Edits to a minibinder against a mycobacterial STAS domain-containing protein

The target was a STAS domain-containing protein from Mycobacteriaceae.

Target sequence: MSVIDQNASRFAARTKSGVISLFSSTDDTARFTAHWHRPSAVLVRAAGEIDAVNARHLVEYATRYLDGHRTLVLDLQGLQFFGTDGLVALDQIRRHCAVQGIEWSVVPGRAVTKLLDISGDSSTFPLSDSIPDVWRKLAL

Starting binder sequence: MPEEDLPPYERYSERLRRRIVRKIKERMAAEGVSEEEMEALARKQGTQAFDLFLRRQEERRAQ

Modelled complex:
């Protein structure tokens, strides 16, 4: 009974005002972490490869901790591969943010940029060049 | 159109996926992959054929 809430990855705590690591994926080819940045923003980073097996995890982790927050930042620069199902996931995140009134930004990196160019969706998403640029634009 | 009027998750996602696959096929054709080659890949690898093409493009760009 003492281990009812062992999912520390879902727990957020302030350790250095604005950044803590919340979550890591385990057995697939992608790794996810989430960080609080100040009181109102969640930064989700993904690394590795996003394919059909794990694309839904991107949606899940990007949207899991947005209750009470107004800003989502997706850092996808660490992805070595971003496939068709990844783009579907990114569009699902876009729709979620629109419905919930969440401001969001994506730092796509090479793999994501490549697919967006192929699909013709480079202007569909709120893209930024780097994480510092995101923070400057959000005055955070 | 309210978001709750979207078809079930699978139906909407499937339409979007088909559009993306069509765009990838157009890029494959522009790079010289024949329809016969595309069909052969799809028979052997199923829906993953398009992700394989994307992986190969990423590998070439990284070189």
């Amino acid at each position: 009974m003492s281990v009812i809430d062992q999912n520390a990855s879902r727990f957020a705590a302030r350790t250095k005002s604005g950044v803590i690591s919340l979550f890591s994926s385990t057995d697939d080819t992608a790794r996810f972490t989430a960080h609080w940045h100040r009181p109102s923003a969640v930064l989700v980073r993904a690394a590795g490869e996003i394919d059909a097996v794990n694309a839904r995890h991107l949606v899940e982790y990007a949207t899991r901790y947005l209750d009470g927050h107004r800003t989502l930042v997706l850092d996808l620069q660490g992805l070595q591969f971003f496939g068709t199902d990844g783009l579907v996931a990114l569009d699902q995140i876009r729709r979620h943010c629109a419905v919930q009134g969440i401001e969001w930004s994506v730092v796509p990196g090479r793999a994501v940029t490549k697919l967006l160019d192929i699909s013709g969706d480079s202007s569909t998403f709120p893209l930024s060049d780097s994480i510092p640029d995101v923070w400057r634009k959000l005055a955070l | 159109m309210p978001e709750e009027d979207l078809p079930p998750y699978e139906r909407y996602s499937e339409r979007l996926r088909r559009r993306i696959v069509r765009k990838i096929k157009e890029r494959m054709a522009a790079e010289g992959v024949s329809e016969e080659e595309m069909e052969a890949l799809a028979r052997k690898q199923g829906t993953q054929a398009f992700d394989l093409f994307l992986r190969r493009q990423e590998e070439r760009r990284a070189q």

All structures and effects on binding were computed, not measured, and reflect how a prediction model judged each interface.

The first candidate carried D51->V in helix 3 of the starting design, which served as the initial reference (the best design so far). Binder D51 lay against target F81 and G83 and hydrogen-bonded to the backbone and side chain of T84, close to the like-charged D85. Following the edit, the target was predicted to be bound worse than by the reference. The variant could not be placed on the target with confidence. Valine cannot make the aspartate's hydrogen bonds, which probably mattered more than any relief from charge repulsion.

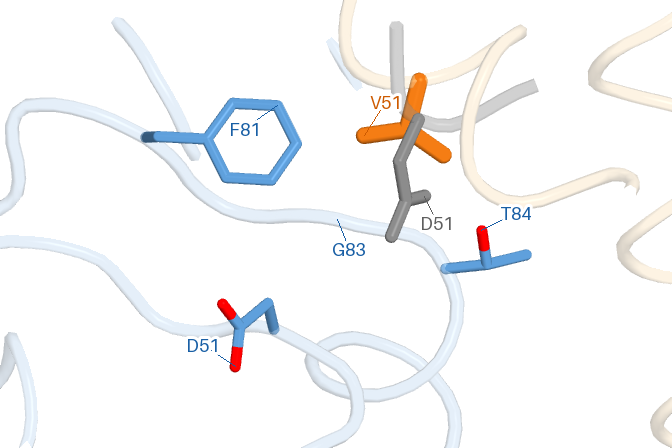
D51->V laid onto the reference pose near the target's F81, G83, T84 and its own D51, with the old side chain gray, the new one orange and target residues blue. Here and below, any dashes link polar atoms that lie close in one sampled model; the text counts only contacts that most of the models share.

Candidate 2 carried S13->N in helix 1, where the serine only grazed target V88 and Q92. As a result of the edit, a great deal of predicted affinity was gained, and this design became the reference. N13 rested against V88 and Q92 and hydrogen-bonded to target R95. The longer amide side chain apparently spanned a gap that serine had left open.

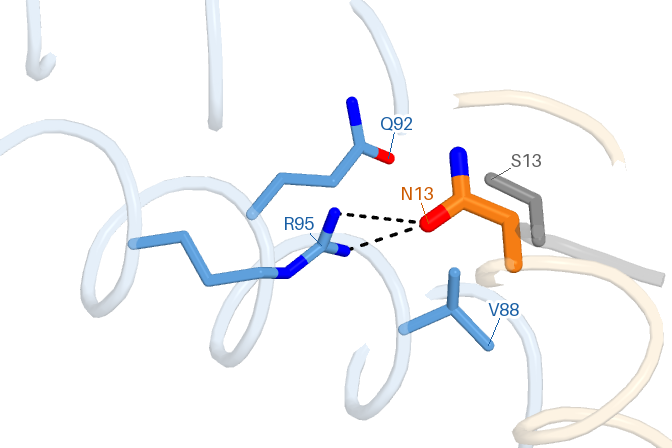
S13->N with target V88, Q92 and R95.

Candidate 3 made the edit L16->M in helix 1, at a leucine in contact with target V88 and D91. When it was introduced into the reference, modelled binding held steady, and the edit was not kept. M16 retained those contacts and reached target L87, while binder R17 met target T84. One hydrophobic side chain seemed to stand in for another, with no evident benefit from the added contacts.

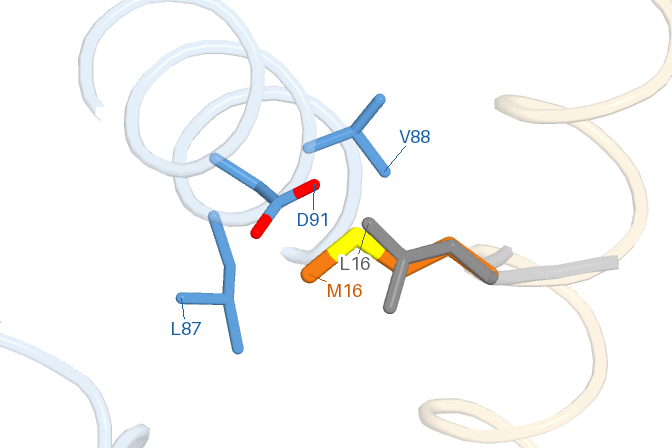
L16->M with target L87, V88 and D91.

Candidate 4 carried E58->L in helix 3, where the glutamate made only glancing contact with target Q80 and K114. The edit rendered the binder stickier toward the target in the prediction, and it joined N13 in the reference. L58 nestled among target F81, R110, A111 and K114 and made a backbone hydrogen bond with R110. Leucine probably suited the nonpolar surface formed by the aromatic ring, the alanine and the hydrocarbon stems of the basic side chains.

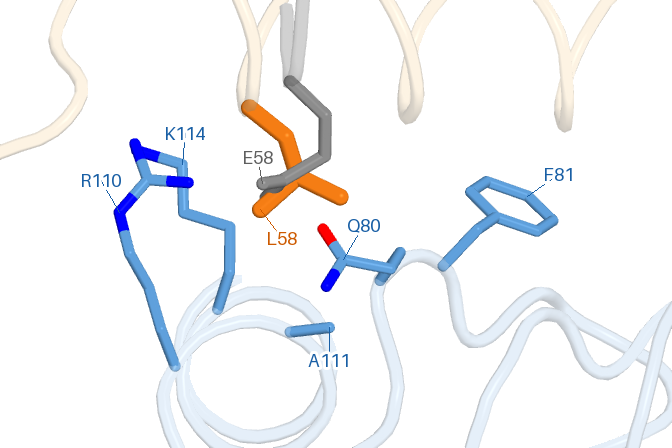
E58->L with target Q80, F81, R110, A111 and K114.

Candidate 5 combined I20->D/L58->V. In helix 1, I20 sat against target T84 and L87, while L58 occupied the patch around target F81 and A111. Following these edits, the target was expected to be bound far worse than by the reference, and neither was kept. No reliable binding arrangement emerged. A charge facing L87 could have been costly, and valine may have been too short for the leucine's patch, but the two effects could not be separated.

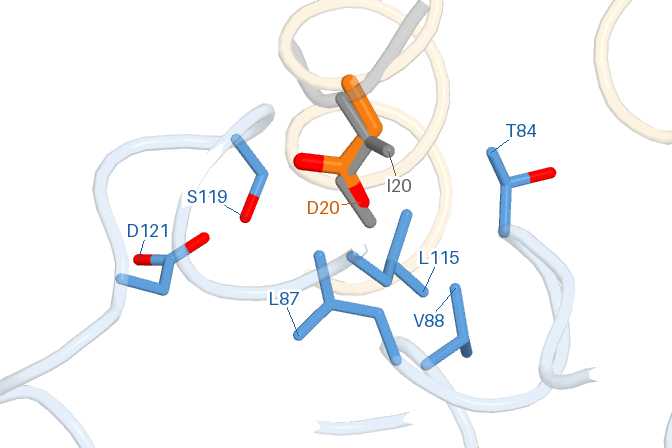
I20->D with target T84, L87, V88, L115, S119 and D121.

Candidate 6 carried R19->H in helix 1. The arginine formed a salt bridge with target D121 and a hydrogen bond to the backbone of S119. As a result of the edit, predicted affinity was lost, so R19 stayed. H19 had no consistent contact with the target, although binder K23 took up the pairing with D121. Histidine, shorter and mostly uncharged, presumably lacked the reach and charge this site called for.

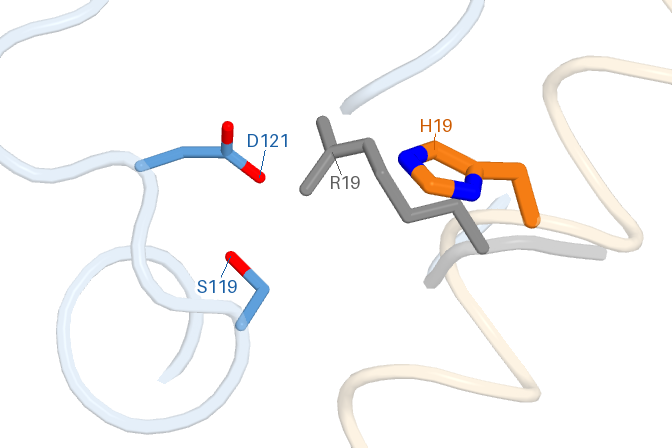
R19->H with target S119 and D121.

Candidate 7 made the edit A62->T near the end of helix 3, where the alanine just brushed target R110. With threonine introduced, computed binding was essentially unchanged, and the reference stood. T62 also only brushed R110, suggesting that the position was too peripheral for a modest change to matter.

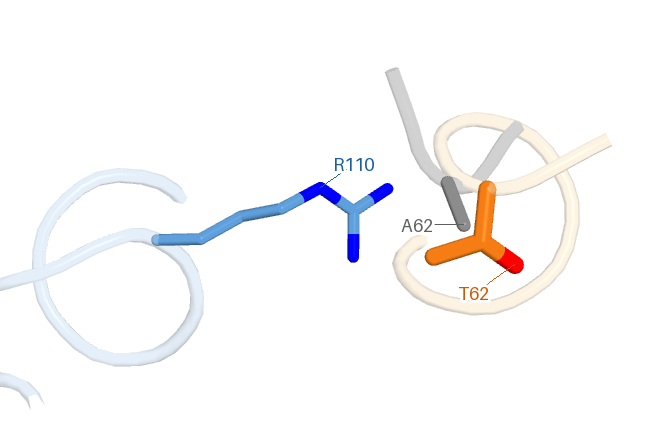
A62->T with target R110.

Candidate 8 carried D51->Y. In the reference, binder D51 lay against target F81 and hydrogen-bonded to the backbone of T84. The edit left the modelled binder less sticky toward the target and was dropped. Y51 contacted F81, G83 and T84 without the hydrogen bond. The binder also shifted, its L54 losing contact with target F81 and its R19 losing the bond to target S119. Together with the valine result, this suggested a need for a compact hydrogen-bond acceptor here.

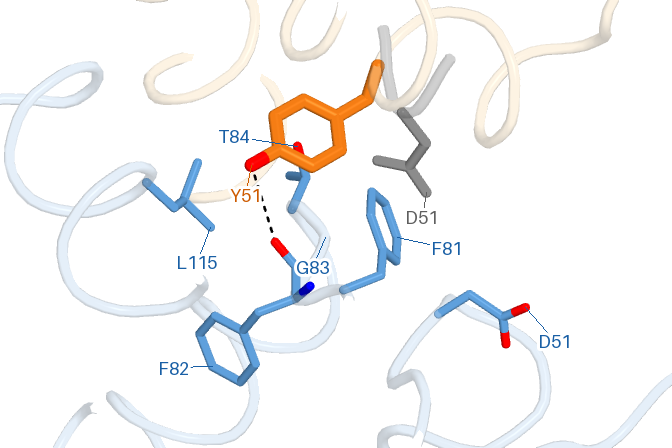
D51->Y with target F81, F82, G83, T84 and L115.

Candidate 9 combined L54->F/R61->H in helix 3. L54 fitted against target F81, G83 and L115, and R61 made a backbone hydrogen bond with target R110. Following the pair of edits, the target was predicted to be held less well than by the reference, which was retained. F54 lay against target K114, L115 and I118, H61 only skimmed R110 and K114, and binder L58 lost contact with target F81. The larger ring may have disturbed the fit around F81, though neither edit was tested alone.

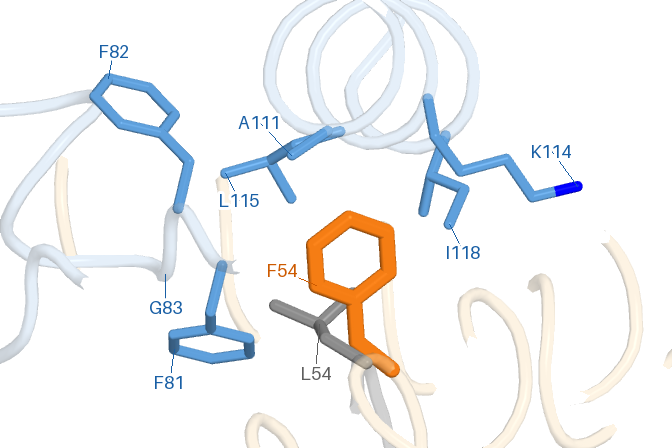
L54->F with target F81, G83, K114, L115 and I118.

Candidate 10 carried L16->K, at the leucine that touched target V88 and D91. The edit cost predicted affinity and was not carried forward. K16 formed a salt bridge with D91 but no longer touched V88, and binder R19 lost its links to target S119 and D121. A new positive charge one helical turn from R19 may have displaced that arginine, costing more than the new salt bridge returned.

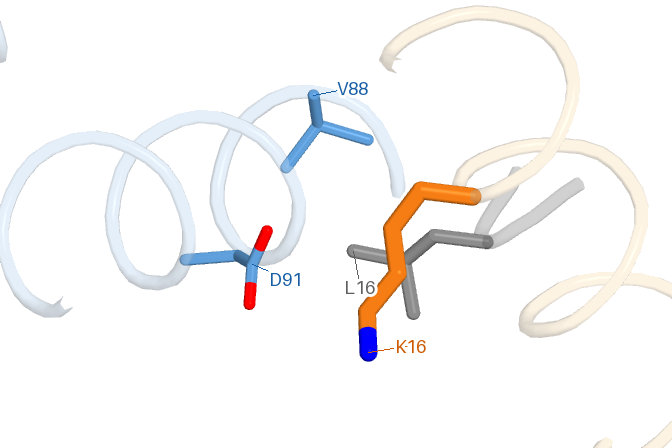
L16->K with target V88 and D91.

Candidate 11 made the edit L54->D, replacing the leucine that met target F81, G83 and L115. When it was introduced, modelled binding declined, and the leucine stayed in the reference. D54 still touched F81 and formed a salt bridge with target K114, but lost G83 and L115, while binder Q57 came away from K114. The charge pair was probably a poor trade for nonpolar contact in this largely hydrophobic patch.

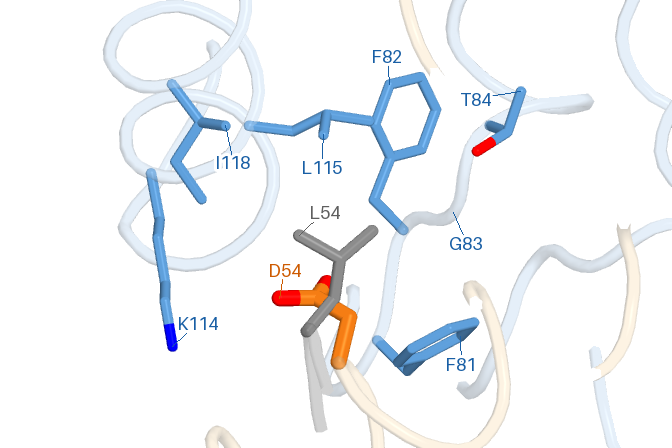
L54->D with target F81, G83, K114 and L115.

Candidate 12 carried I20->H, at the isoleucine lying against target T84 and L87. The edit made the binder less sticky in the prediction and was set aside. H20 kept L87 and hydrogen-bonded to target D91, but the hydrogen bonds from binder Y12 to D91 and from binder N13 to target R95 disappeared. The site appeared to prefer an aliphatic side chain to a polar one, consistent with the earlier candidate containing I20->D.

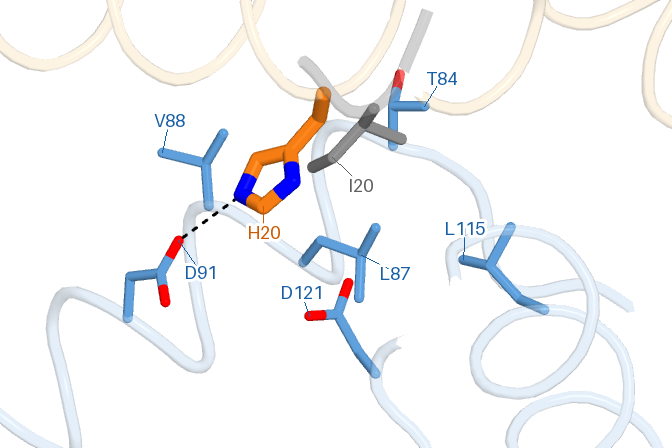
I20->H with target T84, L87, V88 and D91.

Candidate 13 combined Y12->L/L16->A in helix 1. Y12 hydrogen-bonded to target D91 and leaned on R95, while L16 touched target V88 and D91. Following both edits, the target was expected to be bound about as well as by the reference, which stayed in place. L12 still met R95, and A16 scarcely reached D91. New contacts elsewhere, including binder N13 hydrogen-bonding to target Q92 and binder I20 meeting V88, may have offset the losses.

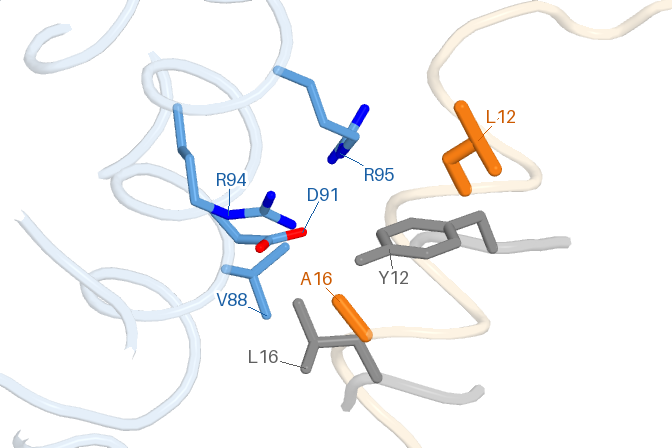
Y12->L/L16->A with target V88, D91, R94 and R95.

Candidate 14 combined Y9->E/Q57->S. Y9 in helix 1 lay against target Q92 and hydrogen-bonded to it, and Q57 in helix 3 touched target K114. As a result of the edits, predicted affinity was neither gained nor lost, and they were not kept. E9 formed a salt bridge with target R95, and S57 hydrogen-bonded to K114. The new polar contacts may have been worth about as much as the old ones, or opposing effects may have cancelled.

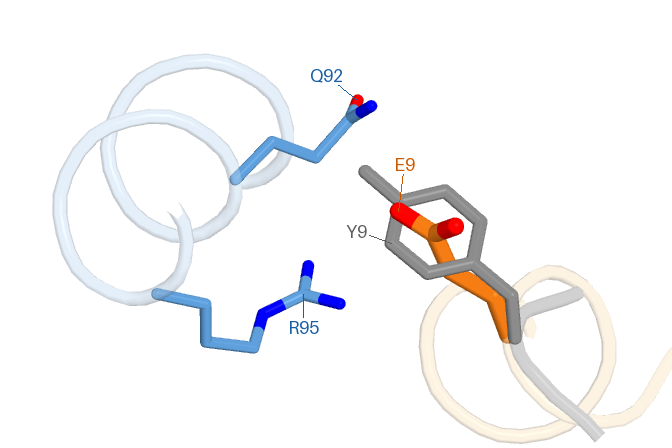
Y9->E with target Q92 and R95.

Candidate 15 carried Y12->R, at the tyrosine that contacted target D91 and R95. When arginine was introduced, computed binding stayed level, and the reference kept its tyrosine. R12 formed a salt bridge with D91 and remained against R95, now a like-charged neighbour. Attraction and repulsion plausibly balanced.

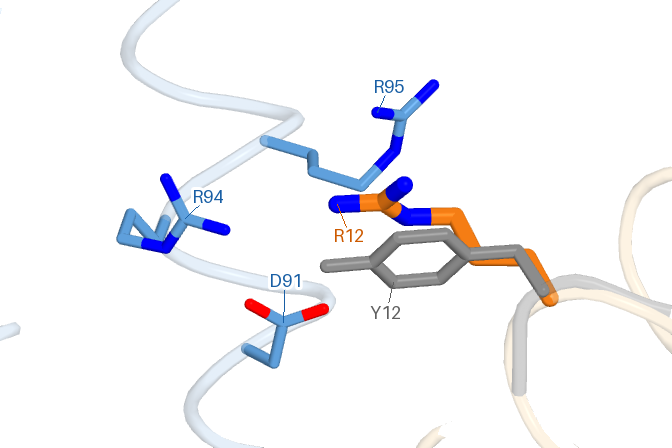
Y12->R with target D91, R94 and R95.

Candidate 16 combined F50->A/R61->D in helix 3. F50 had no lasting contact with the target, and R61 made its backbone hydrogen bond with target R110. Together the edits rendered the modelled binder far stickier, and this design became the reference. A50 lightly touched target T84, D61 formed a salt bridge with target K114, and binder I24 settled against target L115 and I118. An acid probably suited the basic R110 and K114 region better than arginine, and removing the phenylalanine may have eased the fit, but neither edit's share was isolated.

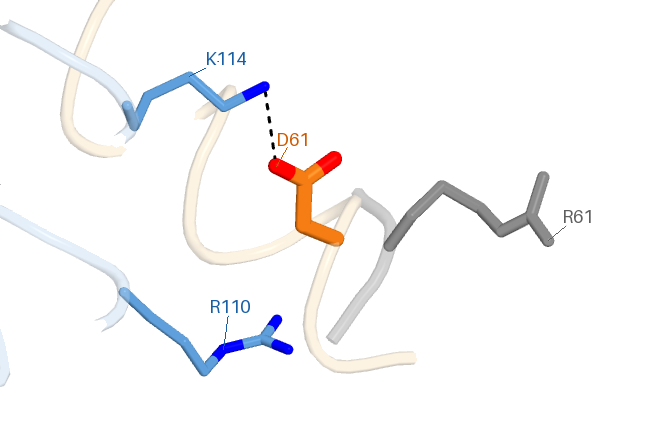
R61->D with target R110 and K114.

The best design overall carried S13->N/F50->A/E58->L/R61->D and was predicted to bind far better than the start, with a confidently modelled interface.

Final binder sequence: MPEEDLPPYERYNERLRRRIVRKIKERMAAEGVSEEEMEALARKQGTQAADLFLRRQLERDAQ

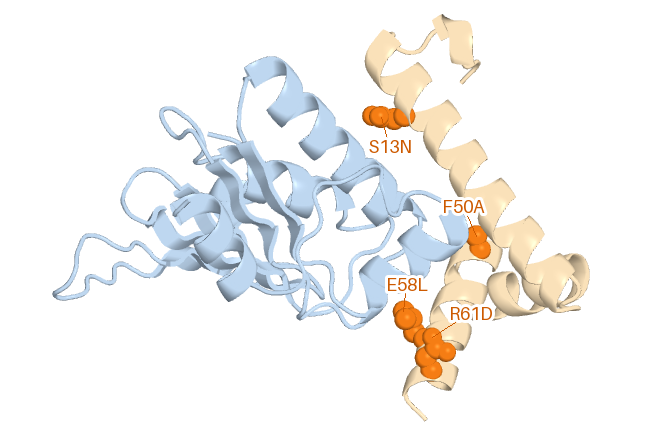
The whole final complex, with the target pale blue, the binder pale orange and the side chains that differ from the start as orange spheres.

The predictions favored a binder presenting nonpolar side chains from helices 1 and 3, flanked by well-placed polar groups. On helix 1, they favored an aliphatic I20 against target T84 and L87, an amide at N13 reaching target V88, Q92 and R95, and a long, positive R19 beside target S119 and D121. On helix 3, they favored a compact acceptor at D51 for target T84, and leucines at 54 and 58 for the target patch around F81, A111 and L115. An acid at 61 facing target K114 was favored in combination with alanine at 50. Binder R17 and R55 paired with target D85 and E49 respectively, but were never varied.

Binder positions 9, 12, 57 and 62 tolerated the replacements tried, and position 16 accepted methionine or, alongside Y12->L, alanine. The predictions argued against polar or charged residues at 20, aspartate at 54, lysine at 16, histidine at 19, valine or tyrosine at 51, and the pair L54->F/R61->H. A new salt bridge or hydrogen bond was not enough in itself to improve predicted binding, particularly where it displaced existing contacts.